Biochemist: The target is a DUF4352 domain-containing protein from Actinomycetota: MADGYSGPVRILDTNGILLTVGTVDLTPEEGGSWGGKLRVFDNTGVAGKALRVGLVIPDGPTVTAQLDPHSVDGEFAISEVFGVGPAPF

The starting binder is a nanobody, numbered sequentially: QVQLVESGGGSVQAGGSLRLSCAASGNVLRVVMMGWFRQGPGKEREGVASILVGGTVAYYTDSVKGRFTISQDNAKNTIYLQMNSLKPEDTAMYFCAGARELYRGVAPESDYDYWGRGTQVTVSS

The predicted pose of the binder on its target:
Amino acid sequence: MADGYSGPVRILDTNGILLTVGTVDLTPEEGGSWGGKLRVFDNTGVAGKALRVGLVIPDGPTVTAQLDPHSVDGEFAISEVFGVGPAPF
Amino acid sequence: QVQLVESGGGSVQAGGSLRLSCAASGNVLRVVMMGWFRQGPGKEREGVASILVGGTVAYYTDSVKGRFTISQDNAKNTIYLQMNSLKPEDTAMYFCAGARELYRGVAPESDYDYWGRGTQVTVSS
Repeated sequence: MADGYSGPVRILDTNGILLTVGTVDLTPEEGGSWGGKLRVFDNTGVAGKALRVGLVIPDGPTVTAQLDPHSVDGEFAISEVFGVGPAPF
Repeated sequence: QVQLVESGGGSVQAGGSLRLSCAASGNVLRVVMMGWFRQGPGKEREGVASILVGGTVAYYTDSVKGRFTISQDNAKNTIYLQMNSLKPEDTAMYFCAGARELYRGVAPESDYDYWGRGTQVTVSS
């Protein structure tokens, strides 16, 4: 997949305050939308919550996304990422 | 490209303390975990401590728990290792490392993407 982004990300609340750091796998979707998965430690303020967040992409823009809880993998929580606005890639 | 530069190494008597620093520069937003490794004479490099960048999650290998503390100053893109109650067996070259992925525990060196050149710590009896 040449398109998309997999790698580190900072997760911000709606006021721009850092919630935590994690990793994402994001891909473009049909119709110009985008999304994927976010992995964070399960003891963070993001884990298990449906949240609207900013995602800081290294060497790229900060984008808005909706996170919905998906699963737990050991100490990690996985959220689904639903992008808002243009893709950062 | 991420550059990591360690400092603060030196010689100290057993029971003493040292504080190591590791400053990160370049594409620092690519780094989500940072940690310290060490390599003693004739030994393989082993993990010592790790920390989630920007967070409070930290891990330690058993031999240093209660004596070493990893910390960070995010404004300076710097992590620290406070080493107290030093023993001769802590003598090693200490390396700073950074990872692009989240890892639980003190992960093996193969999981780290960026490395400093090391700083020597020598503890005499």

What is the site like?

Structural biologist: The target's strands present P8, R10, V21, G22, R39, V40, F41 and F76, bordered by loop residues L18, P58, D59 and E75. The nanobody's CDR1 lies by R10 and P58, CDR2 by F41, and CDR3 reaches R39 and F76. Every binding verdict here comes from assessing a predicted structure, with nothing measured.

Biochemist: What do Y59K in CDR2 and L102W in CDR3 do together?

Structural biologist: Computed binding goes down sharply. Y59 touches the target's F41 and hydrogen-bonds to E75, while L102 nestles against G22, V40, F41 and F76, its backbone bonding to R39. The variant cannot be placed reliably, and either swap could be responsible.

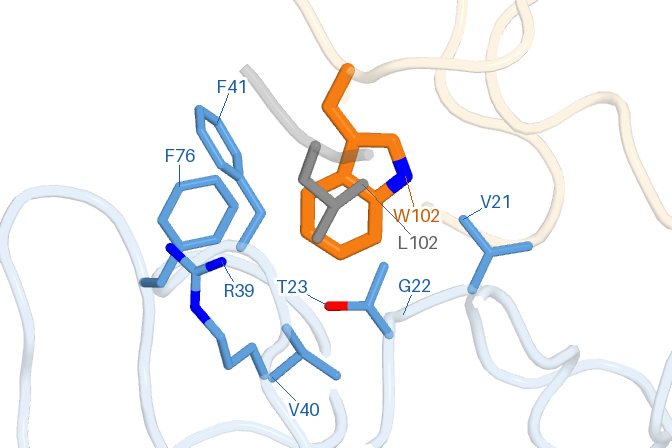
L102W near target G22, F41 and F76, with the old side chain gray, the new orange and target residues blue. In every panel, a dashed line is a polar contact in that particular model; the text follows the consensus of the predictions, so the two can differ.

Biochemist: And L102Y alone?

Structural biologist: It is predicted to bind far worse, with no dependable placement. A rigid ring with a hydroxyl probably fits leucine's largely nonpolar niche poorly.

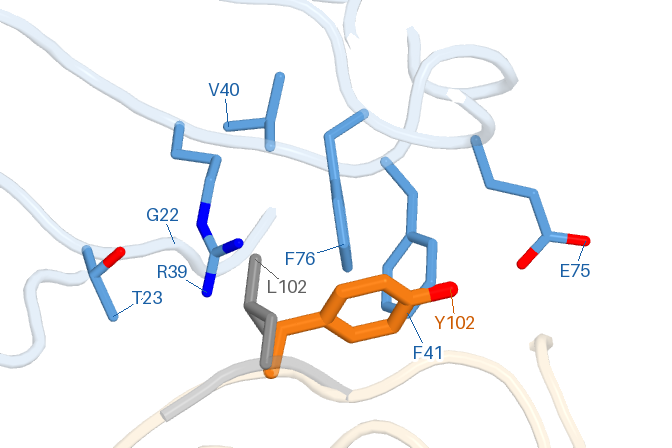
L102Y laid onto the earlier pose, near target V40, F41 and F76.

Biochemist: What about L102A with Y103W?

Structural biologist: That is computed to be strongly unfavorable, and the binding geometry becomes uncertain. Alanine may leave the niche underfilled, though the swap at Y103, which only grazes target F41 and F76, could contribute.

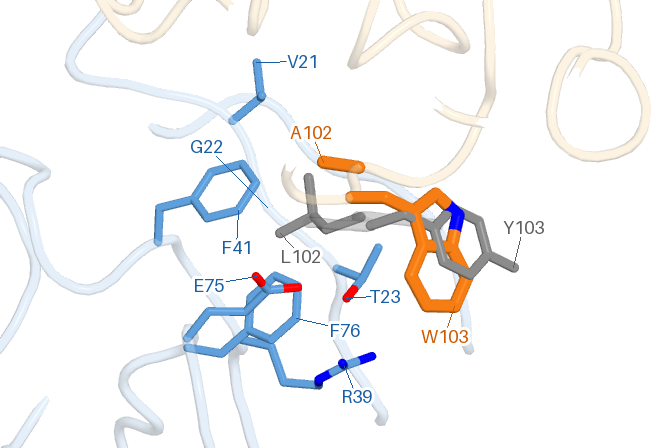
L102A and Y103W near target F41 and F76.

Biochemist: Suppose both become phenylalanine, L102F and Y103F?

Structural biologist: Computed binding falls steeply, leaving no trustworthy arrangement. Both side chains are hydrophobic, so greasiness alone seems insufficient here.

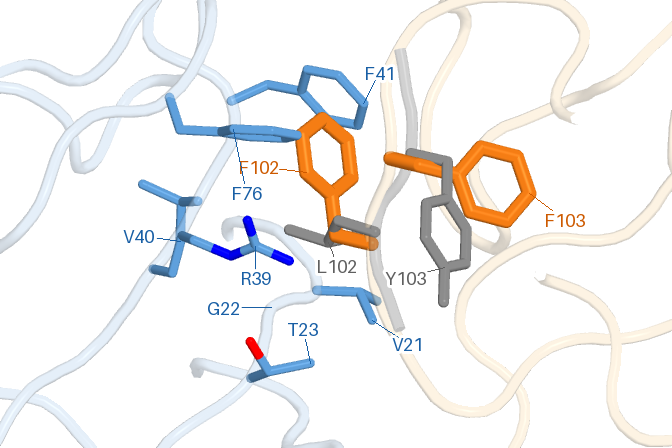
L102F and Y103F laid onto the earlier pose, near target F41 and F76.

Biochemist: How does V31M in CDR1 fare with L102P?

Structural biologist: It is predicted to bind worse, and its position is unresolved. Both original residues make backbone hydrogen bonds, V31 to target R10 and L102 to R39. Proline restricts the backbone and lacks an amide hydrogen, which might matter.

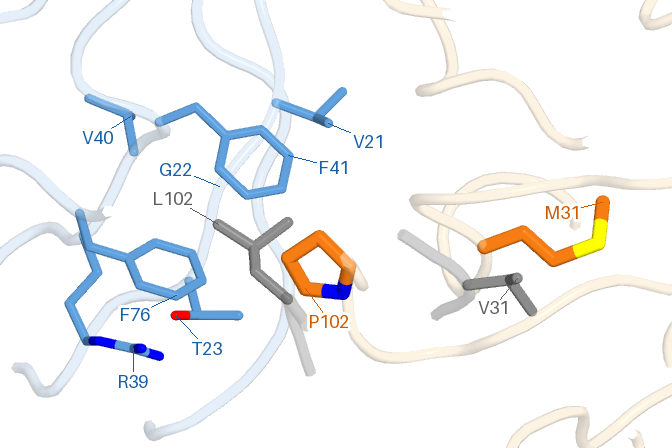
L102P, from the variant with V31M, near target R39 and F41.

Biochemist: What does V53Y do in CDR2?

Structural biologist: Computed binding is essentially unchanged, so the starting design remains the current lead. Tyrosine, like valine, merely brushes target R10 and V21, and L102 loses contact with V40.

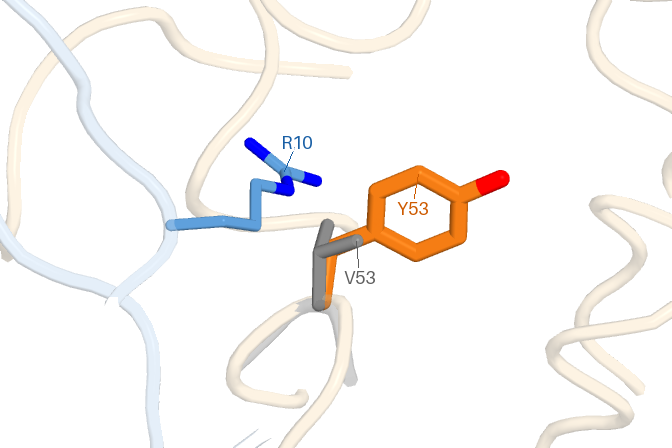
V53Y beside target R10.

Biochemist: And R30I in CDR1 with Y103K?

Structural biologist: The pair is computed to be about neutral and is not kept. Position 30 trades a salt bridge with target D59 for nonpolar contact with P58, while K103 only skims F41. The salt bridge looks dispensable, though the swaps could offset each other.

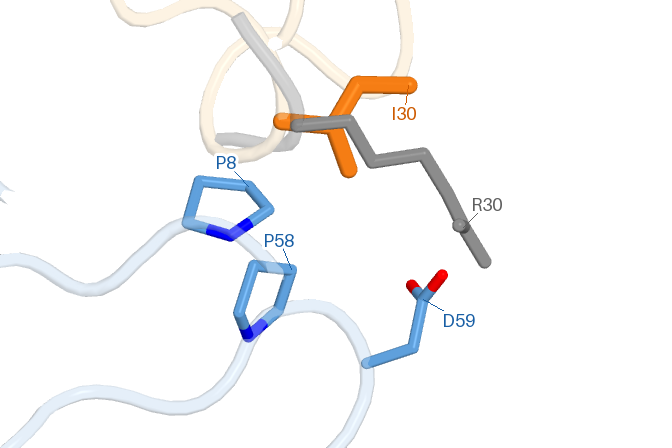
R30I near target P58 and D59.

Biochemist: What happens with V32M in CDR1?

Structural biologist: Computed binding goes down. V32 rests against target P8 and V21, whereas the methionine variant has no convincing placement. The longer chain may crowd a close fit.

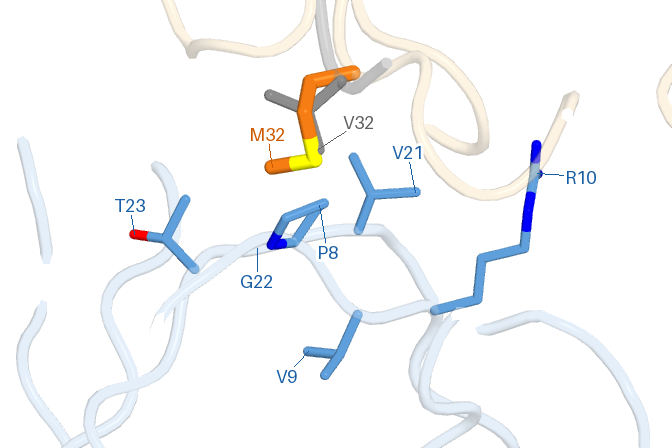
V32M near target P8 and V21.

Biochemist: How about L102S with R104Y in CDR3?

Structural biologist: It is predicted to bind much worse, with an uncertain orientation. Small, polar serine is an unlikely substitute in leucine's niche, but R104, which leans on target E75 and F76, also changes.

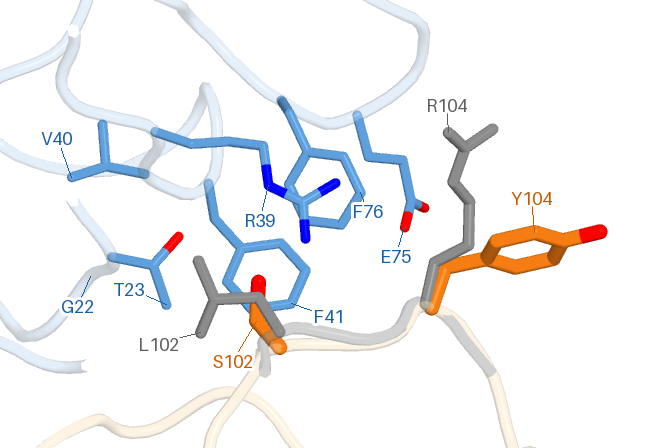
L102S and R104Y laid onto the earlier pose, near target E75 and F76.

Biochemist: And R30F with L102V?

Structural biologist: Computed binding holds about level, so the current lead stays. F30 exchanges the salt bridge for contact with target P8, P58 and D59. V102 keeps F41 and F76 but loses G22, V40 and the R39 bond. Elsewhere, binder L52 gains V21 and M33 loses F41. A branched aliphatic residue seems tolerable at 102, although F30 may be compensating.

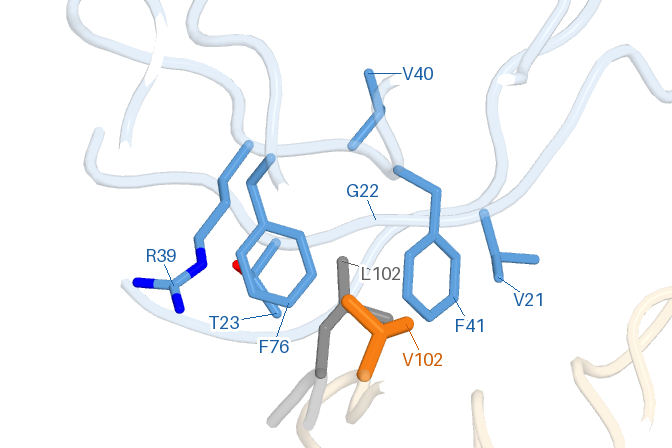
L102V near target F41 and F76.

Biochemist: What does R30L do on its own?

Structural biologist: Computed binding goes up, making this the current lead. Leucine gives up the salt bridge to target D59 and settles against P58. Covering proline's nonpolar ring is plausibly worth more than a charge pair competing with water.

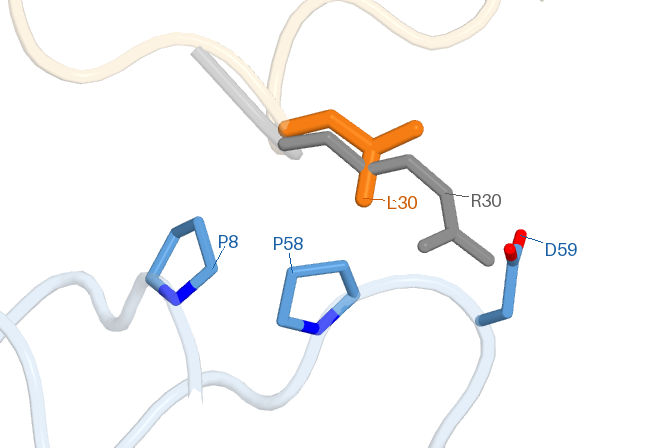
R30L near target P58 and D59.

Biochemist: What comes of adding V57I in CDR2 and E109A in CDR3?

Structural biologist: This is predicted to bind better, and both swaps carry forward. V57 only grazes target F41 in the R30L design, while the longer isoleucine sits against it. Position 109 makes no lasting contact either way. Packing is the visible explanation, but this step cannot separate the swaps.

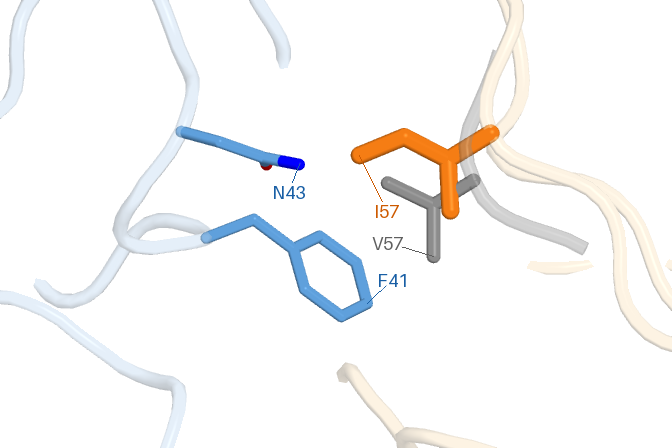
V57I near target F41 and N43.

Biochemist: And V53P with Y103N?

Structural biologist: They are computed to be highly unfavorable. P53 gains contact with target V21 and N103 stays marginal at F41, but binder E101 loses its salt bridge to R39. Altered loop shapes might be responsible.

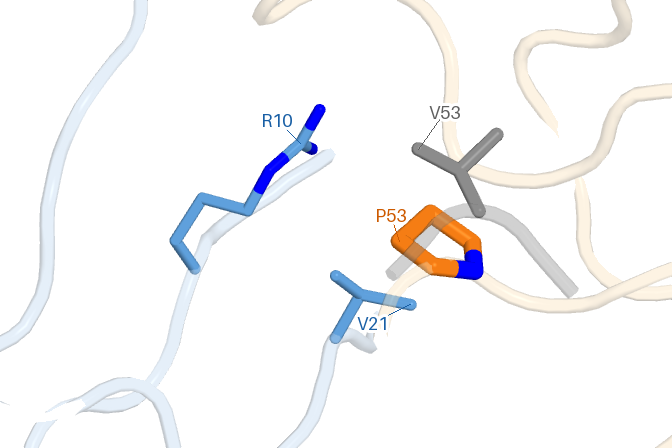
V53P near target R10 and V21.

Biochemist: What about N27R in CDR1 with L102W?

Structural biologist: Computed binding drops a long way, with no reliable model of the complex. The step replaces N27, which hydrogen-bonds to target D59, and again puts a bulky ring in leucine's niche. Blame cannot be divided.

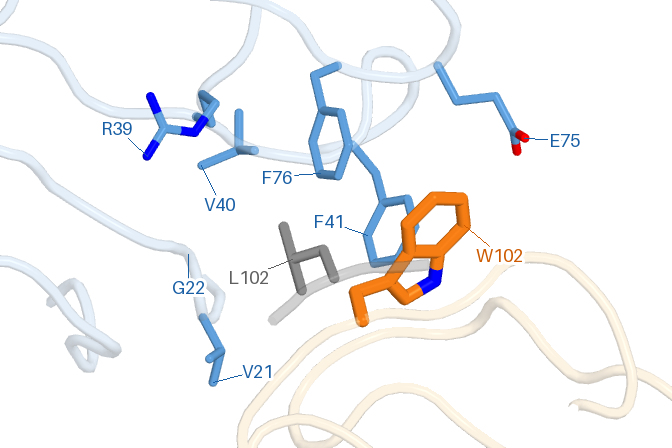
L102W near target G22, F41 and F76.

Biochemist: How do G54F in CDR2 and R104S fare?

Structural biologist: The variant is predicted to bind better and becomes the current lead. Glycine hardly reaches target L18, whereas phenylalanine covers L18 and V21. R104 had by now formed salt bridges with D42 and E75 and a bond to E75's backbone; serine simply touches E75 and F76. Binder L52 gains V21 and Y59 regains its E75 hydrogen bond, while L29 and V31 lose backbone bonds to R10. New hydrophobic burial may outweigh the polar losses, though neither swap is isolated.

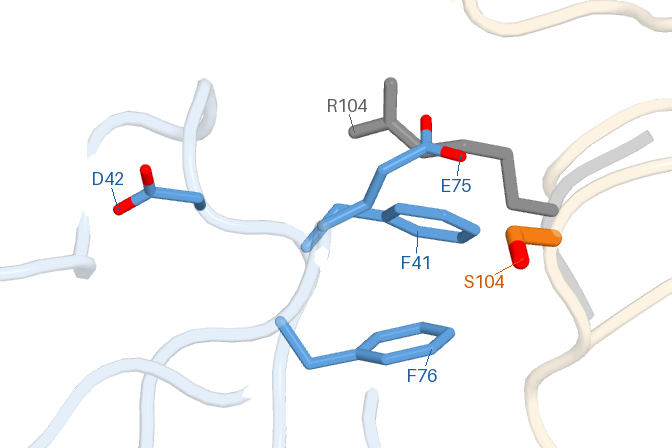
R104S near target D42, E75 and F76.

Biochemist: And V32M with R100D in CDR3?

Structural biologist: Computed binding goes down heavily. M32 keeps target P8 and V21 and adds G22, while L102 loses G22 and gains contact with R39. D100 touches P8 as arginine did. Methionine may be nudging leucine aside, but the charge reversal could matter too.

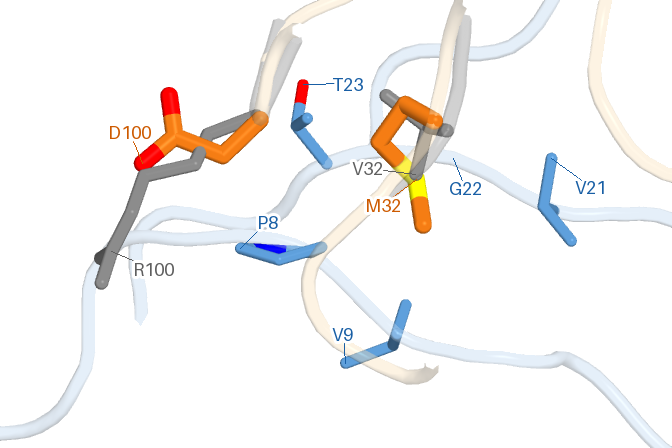
V32M and R100D near target P8, V21 and G22.

Biochemist: What does L52N do in CDR2?

Structural biologist: It is computed to be unfavorable. Leucine spans target V21 and F41, while asparagine keeps only F41. Binder V53 picks up V21, and L29 and V31 recover their R10 bonds, yet a polar amide apparently suits this hydrophobic surface poorly.

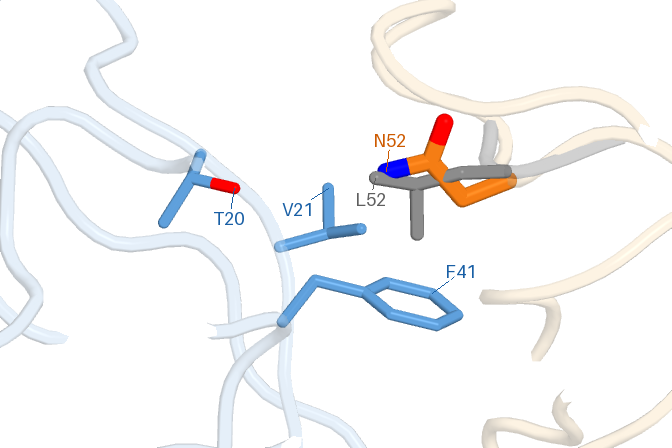
L52N near target V21 and F41.

Biochemist: What about Y59F with L102F?

Structural biologist: It is predicted to bind far worse. Without its hydroxyl, F59 keeps target F41 but loses E75. F102 retains G22 and F76 but shifts toward V21 and T23, leaving V40, F41 and the R39 bond. Binder V32 gains T23, while M33, L52 and S104 lose contacts, suggesting a wider disturbance.

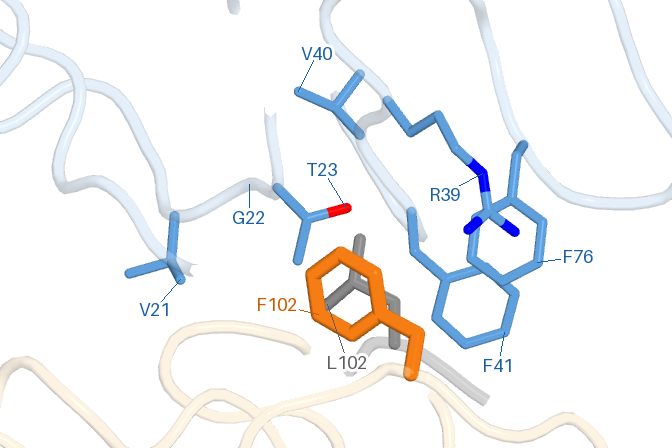
L102F near target V21, T23 and F76.

Biochemist: And R100F with S104I?

Structural biologist: Computed binding falls sharply. F100 still touches target P8, and I104 still touches E75 and F76, so their own contacts explain little. Between them, L102 loses G22 and its R39 bond, perhaps because the loop shifts.

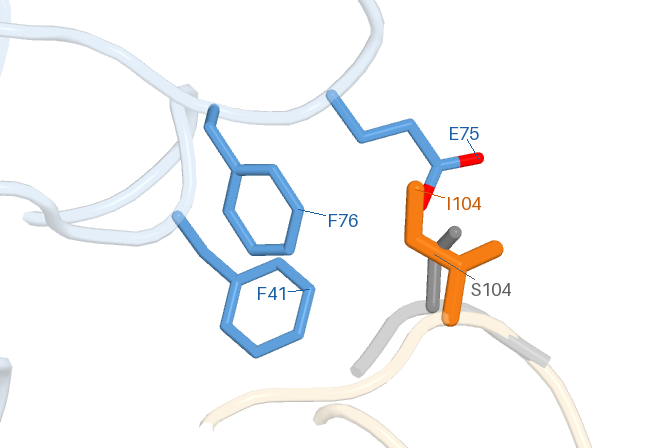
S104I near target E75 and F76.

Biochemist: Which design comes out best overall?

Structural biologist: The one carrying R30L, G54F, V57I, R104S and E109A. It is predicted to bind far better than the start, with a confidently modelled interface: QVQLVESGGGSVQAGGSLRLSCAASGNVLLVVMMGWFRQGPGKEREGVASILVFGTIAYYTDSVKGRFTISQDNAKNTIYLQMNSLKPEDTAMYFCAGARELYSGVAPASDYDYWGRGTQVTVSS

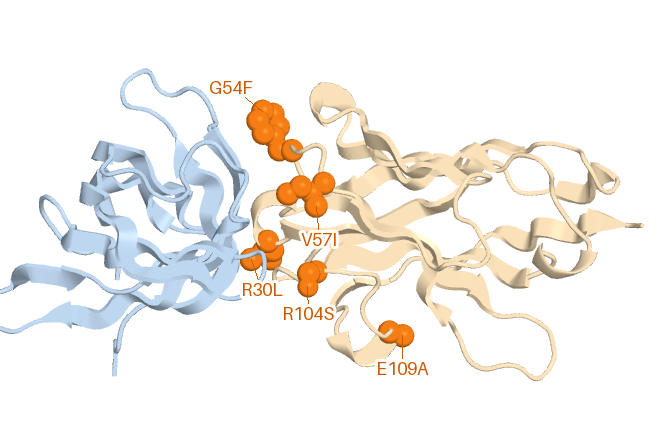
The final complex, with the target pale blue, the binder pale orange and changed side chains as orange spheres.

Biochemist: So what does this target want from a binder?

Structural biologist: The predictions favor well-fitted hydrophobic coverage. Binder L102 occupies the niche of target G22, V40, F41 and F76, with a backbone bond to R39. Around F41 they favor M33, L52, I57 and Y59, whose hydroxyl reaches E75. Compact V32 suits P8 and V21, leucine at 30 suits P58, and F54, adopted together with small S104, covers L18 and V21. At the edge, binder N27 bonds to D59 and V28's backbone to R10.

They disfavor methionine at 32, asparagine at 52, and aromatics, alanine, serine or proline at 102, though most of those 102 swaps came with another. Salt bridges from 30 and 104 appear expendable, while changes that disturb L102 look best avoided.